# Reading an Antibody Interface on a Ribonuclease P Protein

## The target surface

The surface covered by this binder combines a greasy patch, formed by strands and a neighboring helix, with a rim rich in lysine and arginine. It belongs to the protein component of ribonuclease P from Bacteroidia, whose family works with an RNA partner to mature transfer RNA. The binder is an antibody Fv with a heavy chain (HC) and a light chain (LC), each numbered sequentially from its first residue. All structures and all changes in binding described here were computed, not measured.

Target sequence: MNRTFPKSEHLYGIKTIERLYNQGSVFVSYPFRVVYFMVEDKTESVPVRAMVSVSKRKFKNAVDRNRIKRLMRETYRLNKSRLIEFIRENDLNVHLAFQYISDEIISFAEMNSKMEKALDKLIKIISVKVKNIDEIG

Starting design: VH: EVQLQQSGAELVRPGASVKLSCKASGYTFTDYQMHWVKQTPVHGLEWIGAIFLDDGHTVYNQKFKGKATLTADISSTTAYMELRSLTSEDSAVYFCISESNSLTSDYWGQGTTLTVSS VL: DIVMTQSPSSLAVSAGEKVTLSCKSSQSFDDPFELPHTLAWYQQKPGLSPTLLIYWLSRRASGVPDRFTGSGSGTDFTLTITSVQAEDLAVYYCKQYDGKWTFGGGTKLEIK

In the starting design, HC Asp54 and Asp55 formed salt bridges with target Lys121 and Lys117, while HC Phe52, His57 and Val59 packed against target Tyr30. On the light chain, Phe33 lay against target Ile17, Glu34 paired with target Arg57, and Trp56 covered target Val26. LC His37 had no steady partner.

## The greasy patch beneath CDR-L1

The first variant carried three CDR-L1 substitutions. Provided LC Phe33→Leu, His37→Phe and Thr38→Ser were present, the binder's hold on the target was predicted to tighten. Phe33 had packed on target Ile17; Leu33 reached Ile17, Leu20, Tyr21 and Met51. Phe37 packed on target Val26, Arg33 and Val35, where His37 had made no steady contact. Ser38, like Thr38, only grazed Arg33. The added nonpolar contact probably helped, though the three effects cannot be separated. All three substitutions entered the current lead.

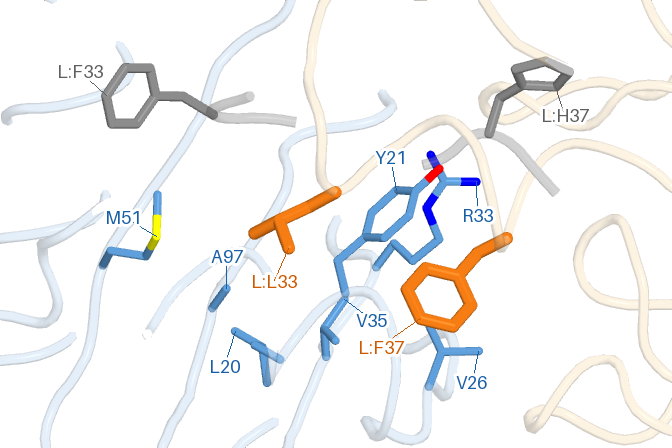
LC Phe33→Leu and His37→Phe near target Leu20, Tyr21, Val26, Arg33, Val35, Met51 and Ala97, with old side chains gray, new ones orange and target residues blue. Each close-up shows one of several predicted models, with close polar atoms joined by dashes; a bond that most other predictions lack is treated as absent in the text.

The next variant paired CDR-L1 with CDR-L3. After LC Phe37→Trp and Tyr97→Val, the binder was predicted to bind more loosely. Trp37 kept its predecessor's contacts and added target Tyr21. Tyr97, however, had packed on target Val28 and Ile101 and made a backbone hydrogen bond to Arg33; Val97 merely brushed Arg33. The smaller side chain's lost coverage may have outweighed the gain at position 37. The current lead stayed unchanged.

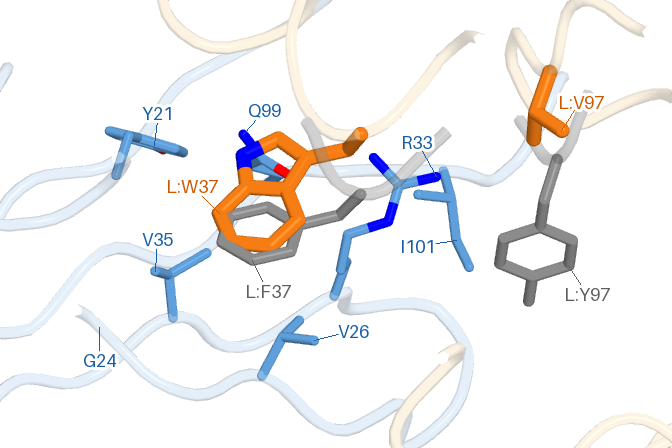
LC Phe37→Trp and Tyr97→Val near target Tyr21, Gly24, Val26, Arg33, Val35, Gln99 and Ile101.

A change was then made to the current lead: HC Leu103→Tyr, LC Phe37→Leu and LC Tyr97→Gly. The predicted outcome for binding was a decline. The binder settled in a shifted position. HC Tyr103 kept target Val26 but gave up Val28, LC Leu37 had no steady contact, and LC Gly97 retained only a slight touch on Arg33. Losing two aromatic side chains probably cost packing, although the shift blurs any single cause. None of the three was kept.

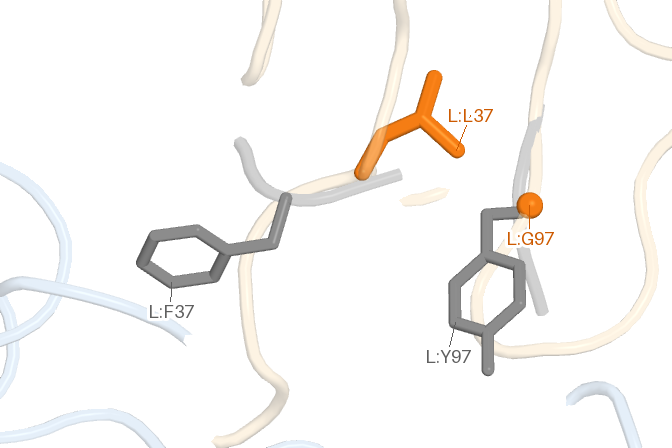
LC Phe37→Leu and Tyr97→Gly, with no target residue close enough to be drawn.

## The charged edge of CDR-L1

Provided LC Phe29→Tyr was present, the binder's hold on the target was predicted to tighten. Phe29 had packed on target Arg57, and Tyr29 touched it less, so the direct contacts do not explain the gain. Nearby, the LC Asp30 side chain gained packing on target Lys56 and a hydrogen bond to its backbone. Tyrosine's polar hydroxyl may simply suit this charged neighborhood better. Tyr29 joined the current lead.

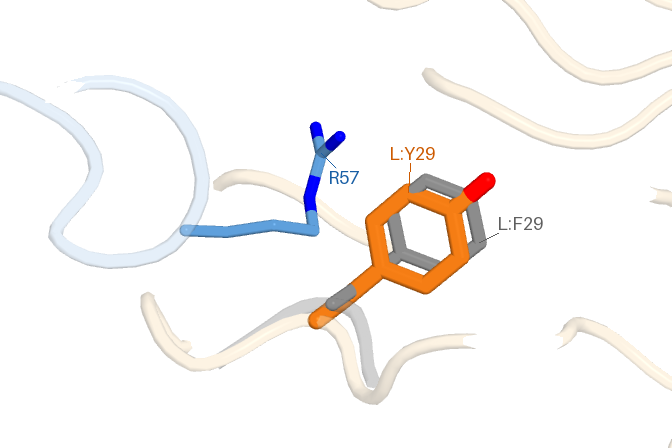
LC Phe29→Tyr beside target Arg57.

After LC Tyr29→Phe, Leu33→Phe and Glu34→Asp, the binder was predicted to bind more loosely. Phe29 regained its packing on target Arg57, but Phe33 lost Leu20, Met51 and a backbone hydrogen bond to Gln99. Asp34 lacked the salt bridge to Arg57 that Glu34 had made. LC Asp30 and Asp31 also lost hydrogen bonds to target Lys56 and Ser53. The missing salt bridge may have contributed, but no one substitution can be singled out. The current lead stood.

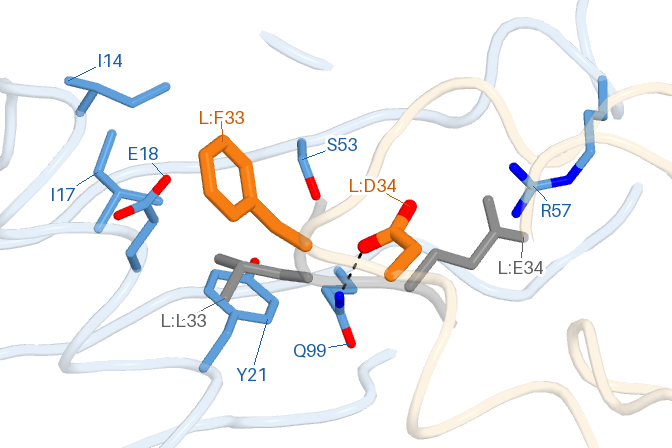
LC Leu33→Phe and Glu34→Asp near target Ile14, Ile17, Glu18, Tyr21, Ser53, Arg57 and Gln99.

## The third loops of both chains

A single change was made to the current lead: LC Gly99→Arg, in CDR-L3. The predicted outcome for binding was a large decline. Gly99 had lain lightly against target Ile101; Arg99 packed on Tyr30 and Ser102 and formed a salt bridge with Asp103. Those gains do not explain the result. LC Asp30 lost its contacts with target Lys56, and LC Phe37 its backbone hydrogen bond to Arg33, so the large new side chain may have disturbed its surroundings. Gly99 was retained.

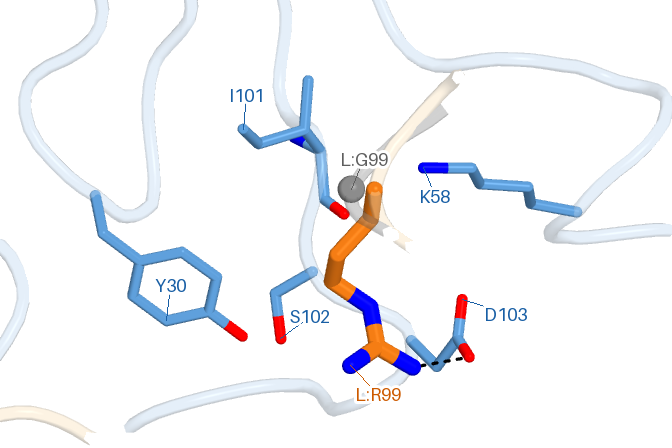
LC Gly99→Arg near target Tyr30, Lys58, Ile101, Ser102 and Asp103.

Provided HC Leu103→Gln was present, in CDR-H3, the binder's hold on the target was predicted to stay about the same. Leu103 had packed on target Val28. Gln103 did too, and added a hydrogen bond to Arg33. That polar contact may have offset the loss of a fully nonpolar side chain. With no predicted advantage, the substitution was not carried forward.

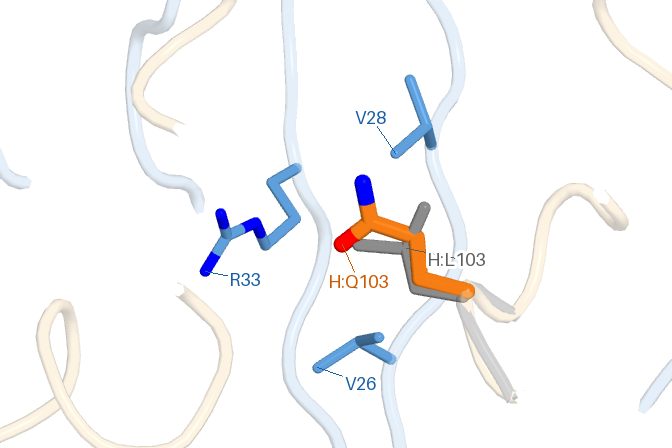
HC Leu103→Gln near target Val26, Val28 and Arg33.

## Across both chains

After HC Asp31→Phe, HC Ser102→Phe and LC Asp30→Arg, the binder was predicted to bind much more loosely. HC Phe31 found no steady contact, where Asp31 had only skimmed target Lys124. HC Phe102 did gain packing on target Phe27 and Ile125. LC Asp30 had engaged target Lys56 and Arg57, whereas Arg30 held nothing steadily. Replacing an acid with a base beside these basic residues was probably unfavorable, though the three substitutions were never tested apart. The current lead was unchanged.

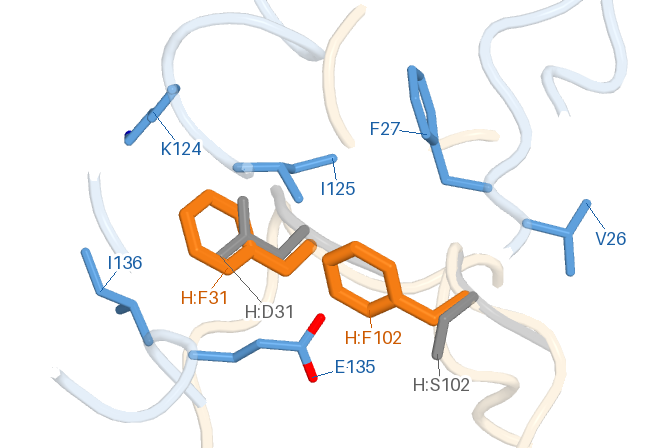
HC Ser102→Phe and Asp31→Phe near target Val26, Phe27, Lys124, Ile125, Glu135 and Ile136.

A change was made to each chain of the current lead: HC Asn101→Gly and LC Leu33→Arg. The predicted outcome for binding was a decline. HC Gly101 kept the backbone hydrogen bond with target Val28. LC Arg33 still packed on target Ile17 and Tyr21, and met Glu18, but lost Leu20, Met51 and the backbone hydrogen bond to Gln99. Salt bridges from HC Asp54 to target Lys121 and from LC Glu34 to target Arg57 also vanished. A charged side chain probably fits poorly in this largely nonpolar pocket. Neither substitution was kept.

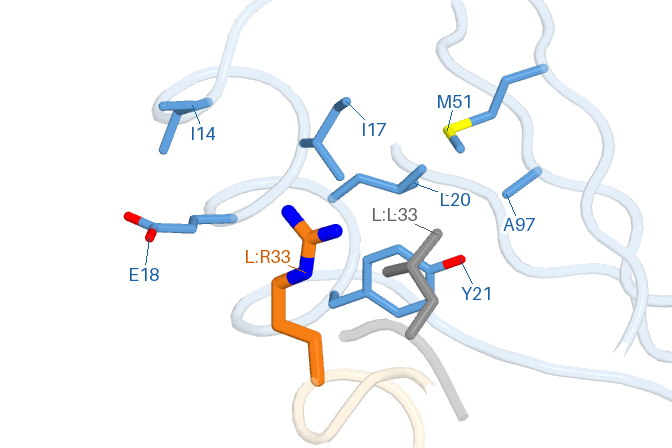
LC Leu33→Arg near target Ile14, Ile17, Glu18, Leu20, Tyr21, Met51 and Ala97.

## CDR-L1 between Tyr21 and the arginines

Provided LC Glu34→Asp and Pro36→Arg were present, the binder's hold on the target was predicted to tighten. Glu34 had a salt bridge with target Arg57 and a backbone hydrogen bond to Arg33; Asp34 formed salt bridges with both arginines. Arg36 kept Pro36's packing on target Tyr21 and added a side-chain hydrogen bond to its backbone. These extra polar contacts may account for the gain, despite the loss of Asp30's contacts with target Lys56. Both substitutions joined the current lead, their separate shares unknown.

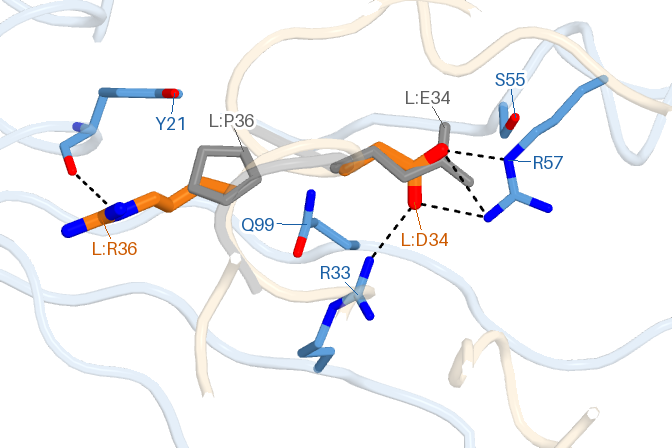
LC Glu34→Asp and Pro36→Arg near target Tyr21, Arg33, Ser55, Arg57 and Gln99.

After LC Tyr29→Arg and Phe37→Asn, the binder was predicted to bind much more loosely. Tyr29 had packed on target Arg57, but Arg29 set like charge near it. Asn37 kept the backbone hydrogen bond to target Arg33 while losing the packing on Val26, Arg33 and Val35. Charge repulsion and lost nonpolar contact are both plausible contributors. Tyr29 and Phe37 remained.

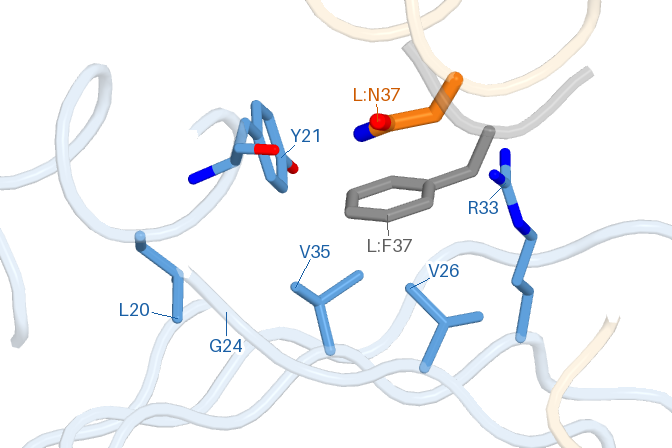
LC Phe37→Asn near target Leu20, Tyr21, Gly24, Val26, Arg33 and Val35.

A single change was made to the current lead: LC Asp34→Leu. The predicted outcome for binding was a decline. Asp34's salt bridges with target Arg33 and Arg57 disappeared; Leu34 offered a backbone hydrogen bond to Arg33 and packing on Gln99. An uncharged side chain cannot answer two arginines, which probably explains the loss. Asp34 was retained.

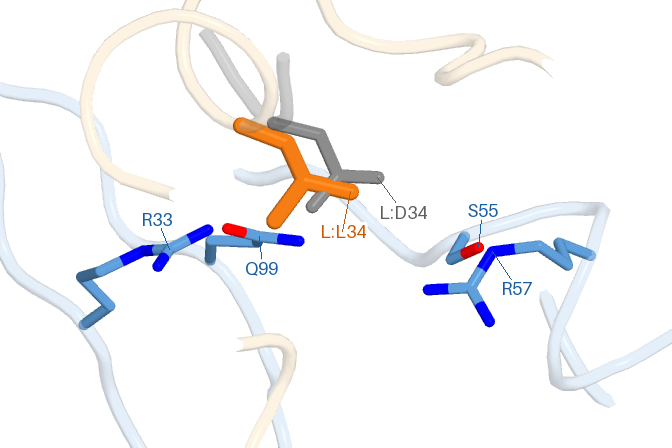
LC Asp34→Leu near target Arg33, Ser55, Arg57 and Gln99.

## The acidic pair in CDR-H2

Provided HC Asp54→Glu, HC Asp55→Glu and LC Tyr29→Pro were present, the binder's hold on the target was predicted to loosen greatly. HC Asp54 had bridged target Lys117 and Lys121, and Asp55 had bridged Lys114 and Lys117. Glu54 kept only Lys121, while Glu55 turned to Tyr30. LC Pro29 barely met target Arg57. The lost salt bridges probably mattered, though LC Pro29 may share the blame. The current lead stood.

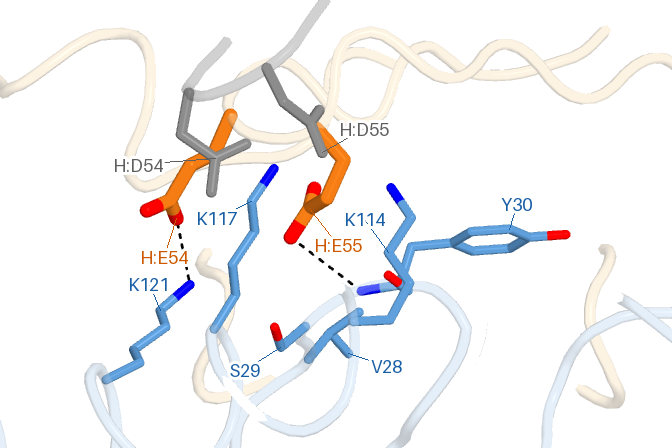
HC Asp55→Glu and Asp54→Glu near target Val28, Ser29, Tyr30, Lys114, Lys117 and Lys121.

## Position 37 on the strand patch

After LC Phe37→Ile, the binder was predicted to bind more loosely. Ile37 still packed on target Val26 and Arg33, but lost Val35 and the backbone hydrogen bond to Arg33. The smaller, non-aromatic side chain probably covered the patch less well. Phe37 was kept.

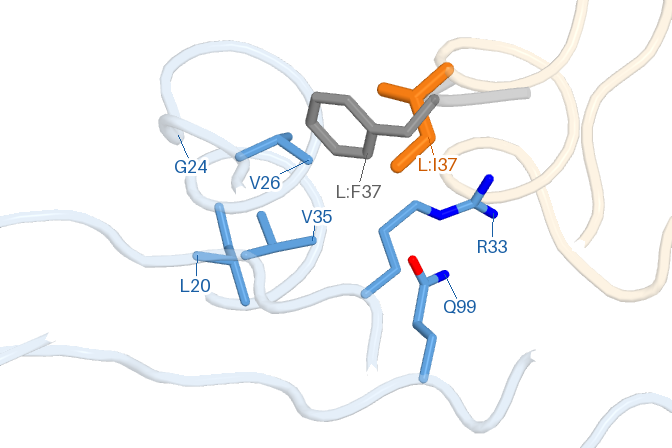
LC Phe37→Ile near target Leu20, Gly24, Val26, Arg33, Val35 and Gln99.

## The final design

The best design overall was the lead carrying LC Phe29→Tyr, Phe33→Leu, Glu34→Asp, Pro36→Arg, His37→Phe and Thr38→Ser. It was predicted to bind far better than the starting design.

Final design: VH: EVQLQQSGAELVRPGASVKLSCKASGYTFTDYQMHWVKQTPVHGLEWIGAIFLDDGHTVYNQKFKGKATLTADISSTTAYMELRSLTSEDSAVYFCISESNSLTSDYWGQGTTLTVSS VL: DIVMTQSPSSLAVSAGEKVTLSCKSSQSYDDPLDLRFSLAWYQQKPGLSPTLLIYWLSRRASGVPDRFTGSGSGTDFTLTITSVQAEDLAVYYCKQYDGKWTFGGGTKLEIK

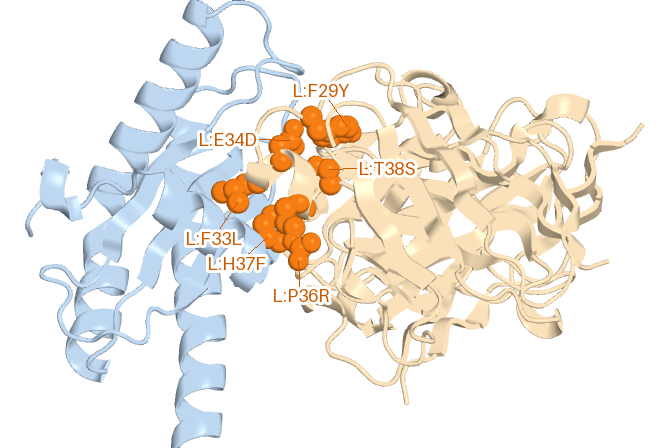
The whole final complex, with the target pale blue, the binder pale orange and the side chains that differ from the start shown as orange spheres.

## What this target wants from a binder

The predictions favored a nonpolar center ringed by acids. At LC position 37, phenylalanine suited target Val26, Arg33 and Val35; isoleucine alone was predicted to be worse, and tryptophan, leucine and asparagine appeared only in poorer combinations. At LC position 33, leucine was favored, with phenylalanine and arginine less promising, though never tested alone against it.

Around the rim, LC Asp34 answered target Arg33 and Arg57, and removing its charge was predicted to hurt. HC Asp54 and Asp55 faced the lysines, and the predictions gave no support for lengthening them. LC Tyr29 was favored over phenylalanine, while LC Arg36 looked useful beside target Tyr21, its gain shared with Asp34. LC Tyr97 seemed worth keeping, since both smaller replacements came in weaker variants. HC position 103 tolerated leucine or glutamine.

The predictions advised against arginine at LC position 99 and, more tentatively, against added positive charge at LC positions 29 and 30, close to the target's own basic residues.